# Interface mutations in a minibinder against a Microthrix DUF3703 protein

Target, a DUF3703 domain-containing protein from Microthrix: MSGRVPAPLAERLDANLGDARLVASNGDVDRAWMLLEEAHVLSQPWAWPHVRVHLAMLALGWRLRDCTEVVGQALRVLVAGPGSLTGRYPEGNTGRAAEPATRTMPVPDHLRELLELRRG

Starting minibinder, 66 residues: MSVKSELEAQEIILRLQFALMDKLLDKLGSSGDPRARRIASRRKDEMGEMKQFYRDAFRDRRRRRR

Co-folded model of the target and the binder:
Amino acid sequence: MSGRVPAPLAERLDANLGDARLVASNGDVDRAWMLLEEAHVLSQPWAWPHVRVHLAMLALGWRLRDCTEVVGQALRVLVAGPGSLTGRYPEGNTGRAAEPATRTMPVPDHLRELLELRRG
Amino acid sequence: MSVKSELEAQEIILRLQFALMDKLLDKLGSSGDPRARRIASRRKDEMGEMKQFYRDAFRDRRRRRR
């Protein structure tokens, strides 16, 4: 998929990344991961947004001393850019290190409208 | 640079990035720490699946016309 990130989707990505940092700083780790997982689902078609989300996941994993996430996200940061440029990605994948990187997963209903914007 | 040349460059970059991570995981796995070995082994297995996924993706991209 080529083209620019639609403005509403770019705004949602920025909001989720900022909110994830905020709620994590307040101790709400589960919500922080949920926000980053949503951002990952939305970001996969675009190289830089996809890398941005994995960098945020790496940072959170590091903050939490989660070695599994740190190593898994380091791998994902390296490959996310070229991977997005292929145009092929596992729809609905949350991006977490515990999930296989190639696994398709159900797309949450509340994200479907935003994902429709990717098509035009 | 042509679209075909850029796609080939991205494929090469990805192969180099996999090779780098492969070496880093080998180093992690040779540390003697059982947890480090488990993490490295799991990531190498995952990396094998990713390599196949992206080989298929680049092949499919080269076949598409738009």
């Amino acid at each position: 998929m080529s083209g620019r990130v639609p403005a509403p989707l770019a705004e949602r990505l920025d909001a989720n990344l900022g909110d994830a940092r905020l709620v994590a700083s307040n101790g709400d780790v589960d919500r922080a991961w949920m926000l980053l997982e949503e951002a990952h689902v939305l970001s996969q078609p675009w190289a830089w947004p996809h890398v941005r989300v994995h960098l945020a996941m790496l940072a959170l994993g590091w903050r939490l001393r989660d070695c599994t996430e740190v190593v898994g996200q380091a791998l994902r940061v390296l490959v996310a850019g070229p991977g997005s440029l292929t145009g092929r990605y596992p729809e609905g994948n949350t991006g977490r290190a515990a999930e296989p990187a190639t696994r398709t997963m159900p797309v949450p209903d509340h994200l479907r409208e935003l994902l429709e914007l990717r098509r035009g | 640079m042509s679209v075909k040349s850029e796609l080939e460059a991205q494929e090469i970059i990805l192969r180099l990035q996999f090779a780098l991570m492969d070496k880093l995981l080998d180093k992690l796995g040779s540390s003697g720490d059982p947890r480090a070995r488990r993490i490295a082994s799991r990531r190498k297995d995952e990396m094998g699946e990713m390599k196949q996924f992206y080989r298929d993706a680049f092949r499919d991209r080269r076949r598409r016309r738009r």

The target site comprised a largely hydrophobic helical stretch, Cys67 to Thr86, and loops extending to Thr102, with positive charges at Arg76 and Arg88. Two binder helices lay against it. Below, residues numbered 67 or higher are the target's, and all others are the binder's.

All structures and binding effects were predicted by computation, and none was measured. Each round mutated the best design so far, called the template, and only improvements were carried forward.

## Round 1: F53M+F58Q

On helix 2, Phe53 rested against target Arg88, Tyr89, Pro90 and Thr102, and Phe58 against Thr86. Predicted binding of F53M+F58Q showed a large loss relative to the template. The variant could not be placed reliably on the target. Losing both rings probably removed important packing, though their effects were not separated.

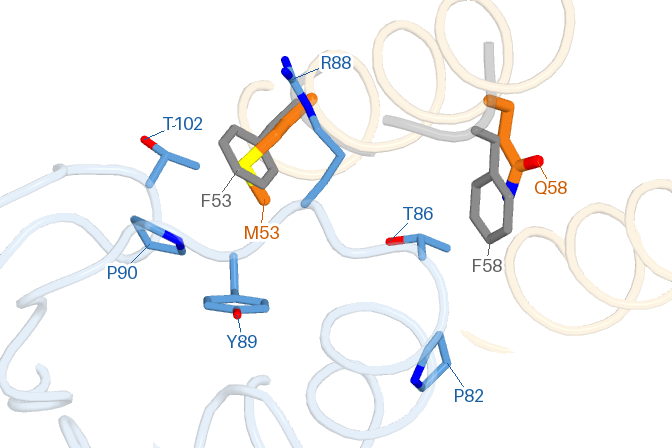
F53M+F58Q, with old side chains in gray, new ones in orange and target residues, including Thr86, Arg88 and Tyr89, in blue. Here and below, any dashes link polar atoms that lie close in one sampled model; the text follows the consensus of the predictions, so the two can differ.

## Round 2: M21E

M21E replaced a helix 1 methionine lying against target Leu75 and Leu78. The modelled grip loosened sharply, and no dependable bound arrangement emerged. Burying a carboxylate among leucines likely cost hydration without offering a polar partner.

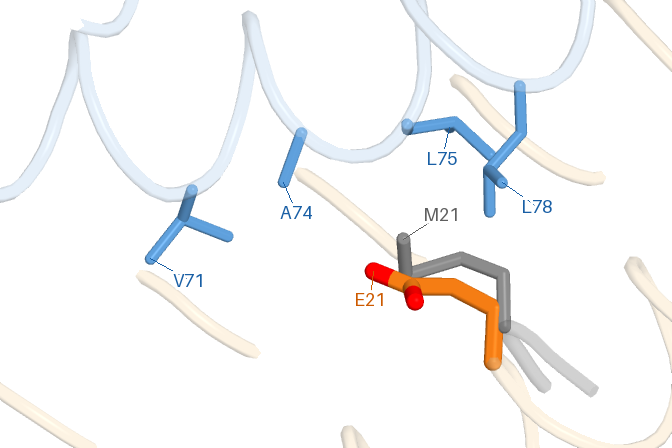
M21E beside target Leu75 and Leu78.

## Round 3: E46Y+M50N

On helix 2, Glu46 formed a salt bridge with target Arg76 and touched Ala101, hydrogen-bonding to its backbone. Met50 contacted Leu75, Val79 and Ala101. Adding E46Y+M50N was predicted to make binding much weaker. The complex was uncertain, and the lost charge pair, the lost hydrophobic bulk or both could have been responsible.

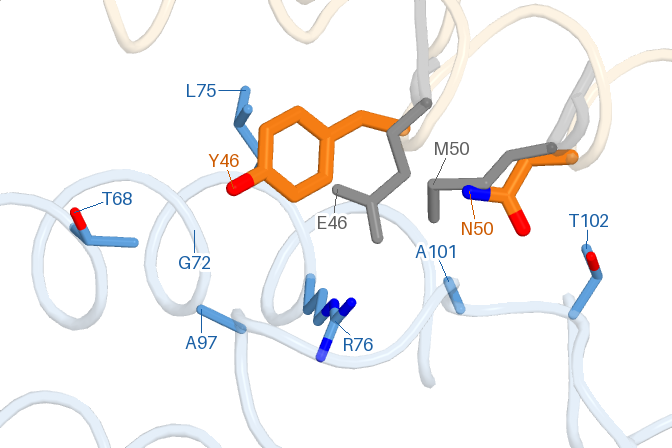
E46Y+M50N with target Leu75, Arg76 and Ala101.

## Round 4: Y54L

Y54L removed a helix 2 ring that sat over target Gly83. Judged against the template, it diminished predicted binding. Leu54 met Val79 and Pro82 instead, while helix 1 lost contacts, including the hydrogen bond from Gln17 to target Leu78. A flat ring may cover the surface exposed at a glycine better than a shorter, branched chain.

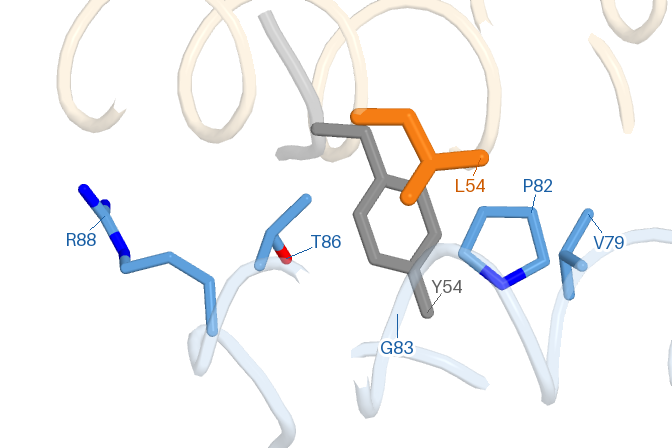
Y54L near target Val79, Pro82 and Gly83.

## Round 5: M21L

M21L kept a hydrophobic residue where Met21 met target Leu75 and Leu78. Given this mutation, binding was expected to diminish. Leu21 reached both leucines, but binder Gln17 lost its packing with Leu78, and Met47 with Leu75. Flexible, unbranched methionine probably accommodated the surrounding contacts better.

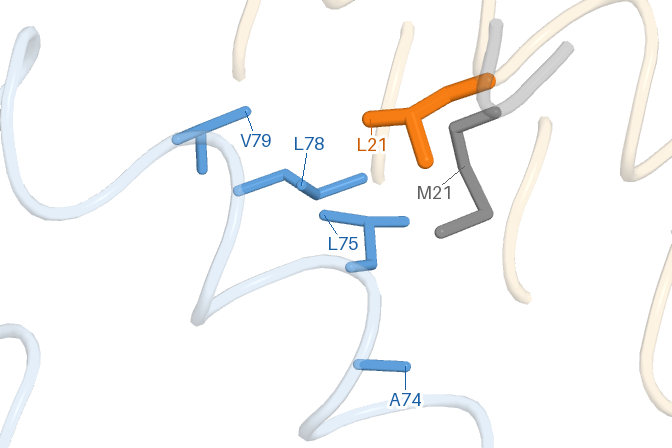
M21L with target Leu75, Leu78 and Val79.

## Round 6: D60E

D60E lengthened the helix 2 aspartate that formed a salt bridge with target Arg88. Computed binding was roughly on a par with the template, which was retained. Glu60 only grazed Arg88, suggesting that this salt bridge contributed little, as is common for charge pairs open to water.

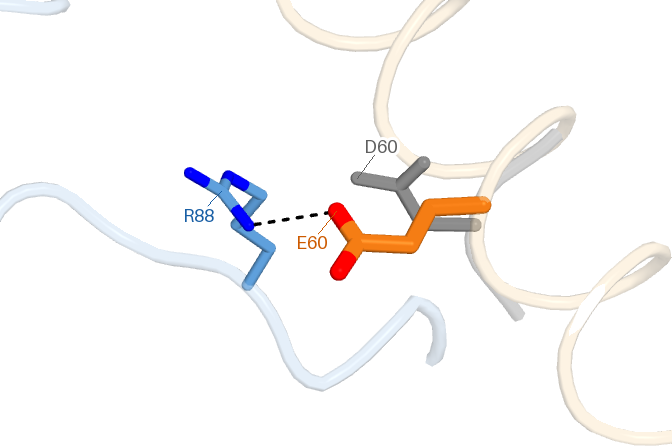
D60E beside target Arg88.

## Round 7: A57S

A57S added a hydroxyl to the helix 2 alanine nestled against target Thr86 and Arg88. The predicted grip loosened. Ser57 kept both contacts, and binder Arg64 came near the like-charged Arg88. That repulsion, or partial burial of the hydroxyl, may explain the loss.

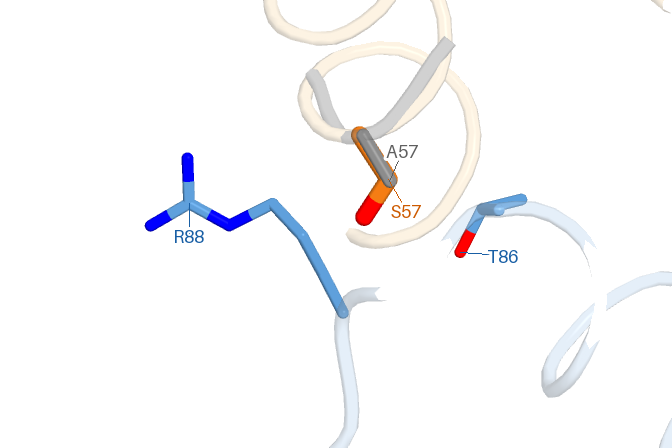
A57S with target Thr86 and Arg88.

## Round 8: E46R

E46R reversed the charge of the residue that engaged target Arg76 and the Ala101 backbone. Adding it was expected to weaken binding greatly. No trustworthy complex was obtained, plausibly because attraction to Arg76 had become repulsion.

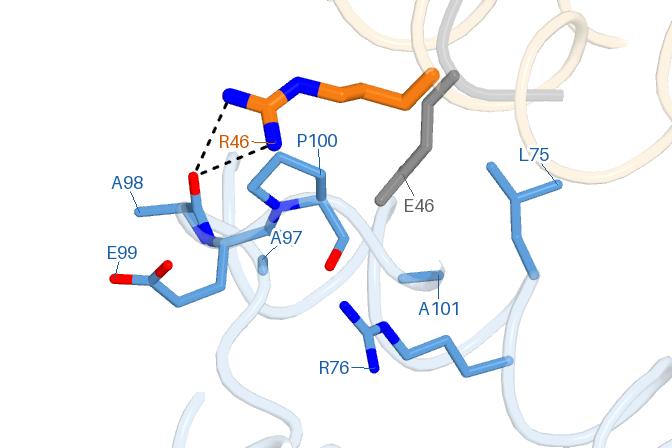
E46R near target Arg76 and Ala101.

## Round 9: F58Q

F58Q, this time alone, replaced the ring that touched target Thr86. Compared with the template, it conferred weaker predicted binding. Gln58 scarcely reached Thr86, binder Ala57 lost that contact, and Leu14 parted from target Val79. The ring probably helped seat this end of helix 2. The milder loss than in round 1 implied that F53M had also done harm there.

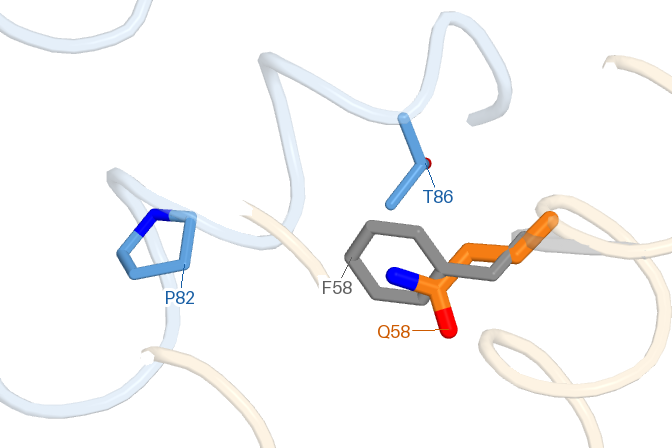
F58Q with target Pro82 and Thr86.

## Round 10: I39V+A57T

Toward opposite ends of helix 2, Ile39 contacted target Cys67 and Val71, and Ala57 contacted Thr86 and Arg88. Given I39V+A57T, much poorer binding was expected. The binder's position was left unresolved. Valine may have underfilled one spot, or branched threonine crowded the other.

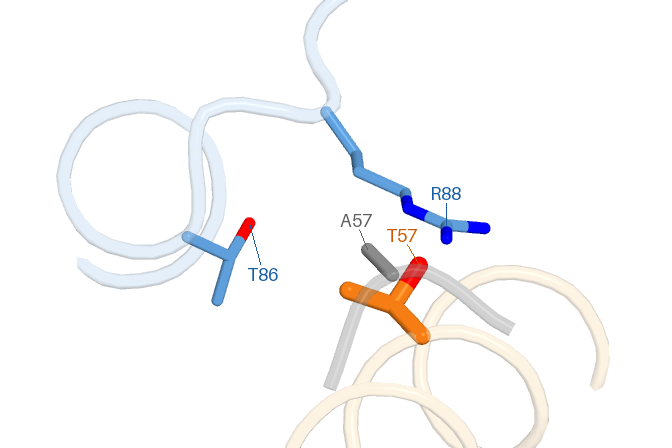
A57T beside target Thr86 and Arg88.

## Round 11: R35E+R43N

On helix 2, Arg35 only brushed target Cys67. Arg43 lay against Val71 and Gly72, hydrogen-bonded to the Ala97 backbone and sat close to Arg76. Predicted binding of R35E+R43N showed a large gain, and this variant became the template.

Glu35 made no lasting target contact, and Asn43 kept only Val71. Binder Arg42 took over the bond to Ala97, while Glu46 gained packing with Pro100, and Met50 with Arg76. Relief of repulsion near Arg76 was a plausible cause, although neither mutation was examined alone.

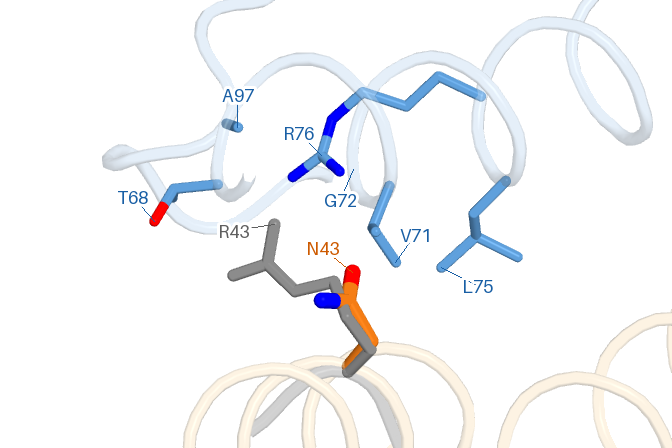
R43N with target Val71, Arg76 and Ala97.

## Round 12: Q10M

Q10M replaced a helix 1 glutamine resting on target Leu85. The computed grip loosened. Met10 reached both Leu85 and Thr86, and binder Tyr54 gained a hydrogen bond to the Val79 backbone, while Glu46 lost packing with Ala101. These mixed changes did not readily explain the result.

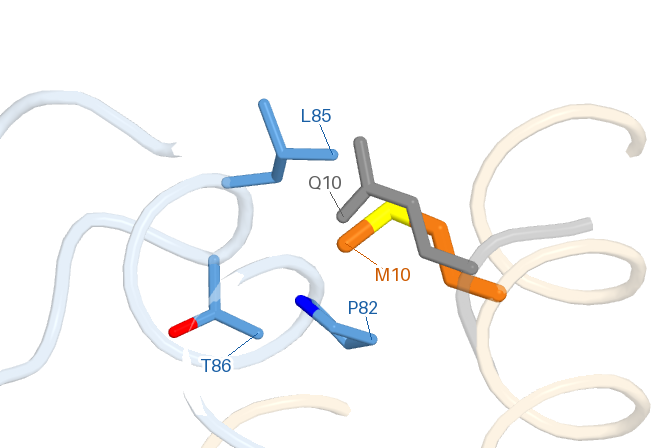
Q10M near target Leu85 and Thr86.

## Round 13: Q10E+F53M

In the template, Gln10 touched target Leu85, and Phe53 touched Arg88, Tyr89 and Thr102. Adding Q10E+F53M was predicted to make binding far weaker. Glu10 hardly met Leu85, Met53 lost Tyr89, and binder Glu46 lost packing with Pro100 and Ala101, though Tyr54 gained contacts with Val79. A charge beside leucine and poorer coverage of the loops may both have contributed.

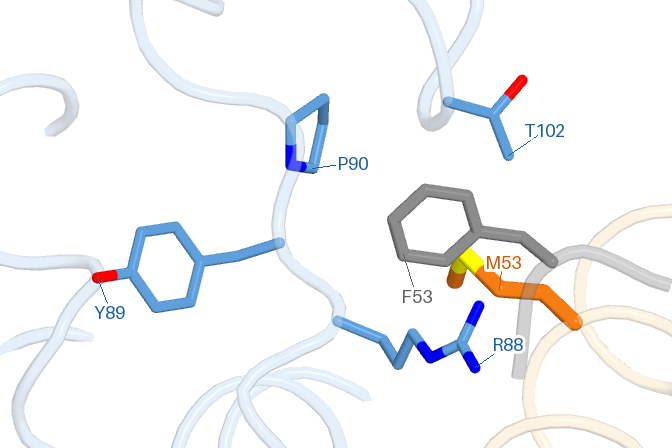
F53M with target Arg88, Tyr89, Pro90 and Thr102.

## Round 14: M21V

M21V shortened the side chain facing target Leu75 and Leu78. Judged against the template, it reduced modelled binding. Val21 kept both partners, but Gln17 lost packing with Leu78, Asn43 left Val71, and Arg42 lost its bond to Ala97. As with leucine, a branched replacement seemed to disturb the wider fit.

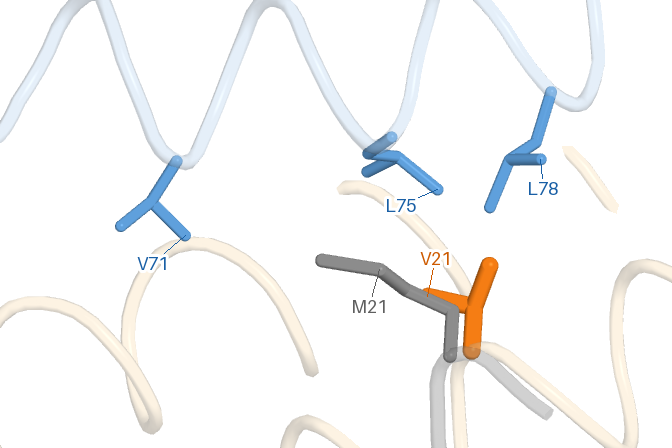
M21V beside target Val71, Leu75 and Leu78.

## Round 15: R38W+F53H

Arg38 on helix 2 had no persistent target partner, whereas Phe53 met Arg88, Tyr89 and Thr102. Given R38W+F53H, binding was expected to fall steeply. Trp38 only skimmed Thr68. His53 stayed against Arg88 and hydrogen-bonded to its backbone, but lost Tyr89 and Thr102, and helix 1 also lost contacts. The smaller, more polar ring may have filled the site poorly, though a cost from Trp38 could not be excluded.

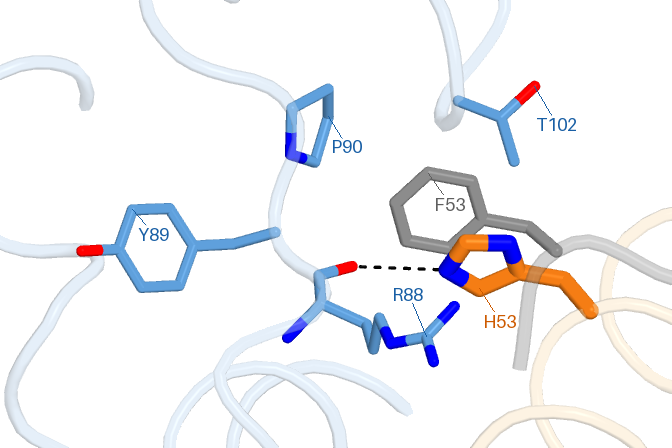
F53H near target Arg88, Tyr89 and Thr102.

## Round 16: F18V+D60M

Phe18 on helix 1 covered target Val79, and Asp60 paired with Arg88. Computed binding of F18V+D60M showed a large loss. Val18 no longer held contact with the target, Met60 lay against Arg88 without a charge pair, and Gln17 lost its bond to Leu78. Since the salt bridge had seemed dispensable in round 6, the missing ring was the likelier cause, but it was not isolated.

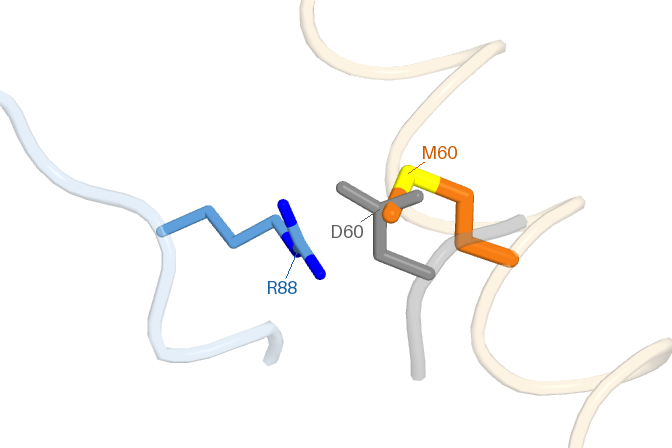
D60M beside target Arg88.

## Round 17: F53Y

F53Y added a hydroxyl to the ring facing target Arg88, Tyr89 and Thr102. The predicted grip tightened, and the mutation joined the template. Tyr53 contacted Arg88, Pro90 and Thr102, and neighboring Tyr54 gained packing with Val79. Tyrosine probably preserved aromatic bulk while suiting the partly polar loops, although no new hydrogen bond appeared.

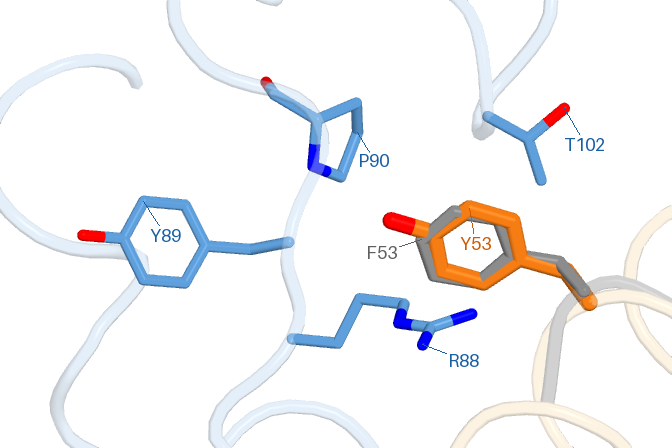
F53Y with target Arg88, Tyr89, Pro90 and Thr102.

## Round 18: R42I+Y54D

On helix 2, Arg42 now touched target Ala98 and hydrogen-bonded to its backbone, and Tyr54 covered Val79 and Gly83. Adding R42I+Y54D was predicted to weaken binding severely. No reliable binding mode was found. Isoleucine's side chain cannot donate a hydrogen bond, and aspartate would put a charge on a nonpolar patch, so either could have been costly.

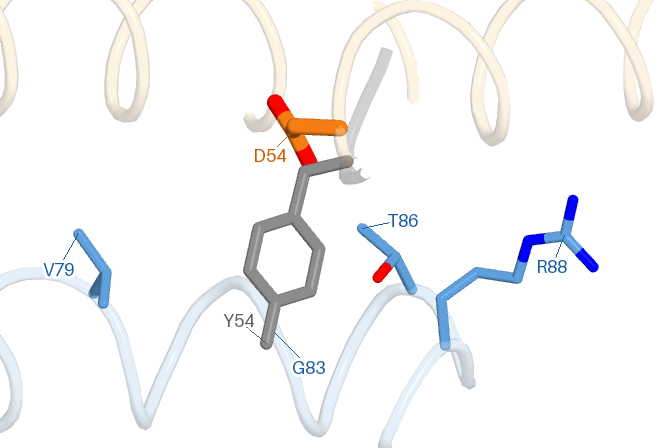
Y54D near target Val79 and Gly83.

## Round 19: Q17N

Q17N shortened a helix 1 glutamine that leaned on target Leu78 and hydrogen-bonded to its backbone. Compared with the template, it conferred improved predicted binding and was kept. Asn17 preserved both interactions, and binder Phe58 gained contact with Pro82. The shorter amide may have made the same bond while giving up less flexibility.

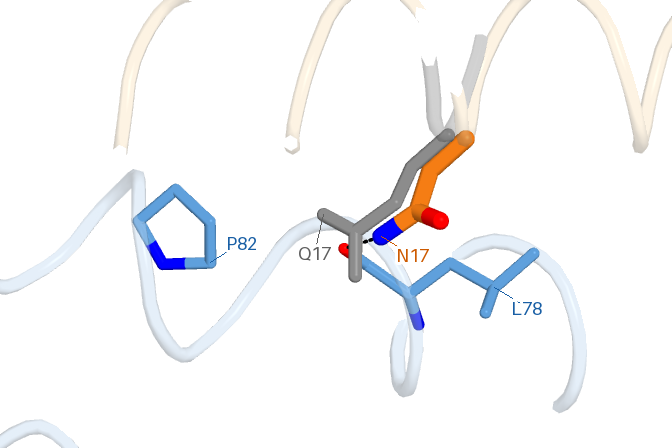
Q17N beside target Leu78 and Pro82.

## Final design: Q17N+R35E+R43N+F53Y

The best design had a confidently modelled interface and was predicted to bind far better than the starting minibinder.

Final sequence: MSVKSELEAQEIILRLNFALMDKLLDKLGSSGDPEARRIASRNKDEMGEMKQYYRDAFRDRRRRRR

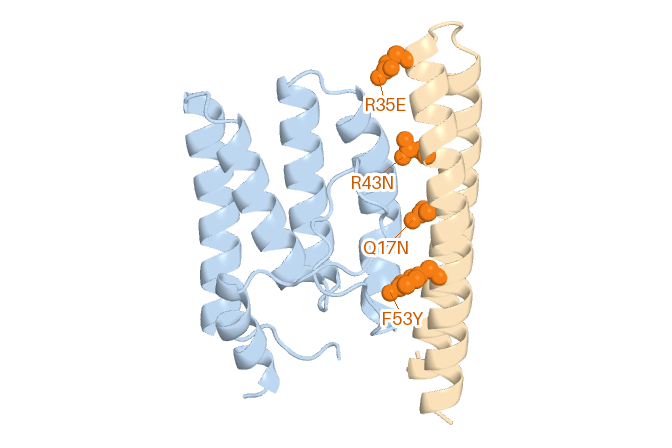
The final complex, with the target in pale blue, the binder in pale orange and the mutated side chains as orange spheres.

## What the predictions favored

Along the target's hydrophobic helical surface, the predictions favored close fit as well as nonpolar character. Binder position 21 did better with methionine than with branched or acidic residues. Position 17 preferred a short amide bonded to the Leu78 backbone, and position 10 preferred glutamine to methionine. Rings were favored at 54 and 58, and probably at 18, which was changed only in a pair.

Against the target loops, the predictions favored a six-membered ring at binder position 53, with tyrosine best, and a small nonpolar alanine at 57. Variants carrying methionine or histidine at 53, or a hydroxyl at 57, fared worse. Position 60 accepted either acidic residue.

Around target Arg76, the favored arrangement combined acidic Glu46, hydrophobic Met50 and neutral Asn43 on the binder, with Arg42 bonding to the loop backbone and Glu35 off the interface. Of these, only Glu46 was probed by a single mutation. Overall, the predictions argued against positive charge facing Arg76, carboxylates on the hydrophobic surface and removal of the interface's aromatic rings.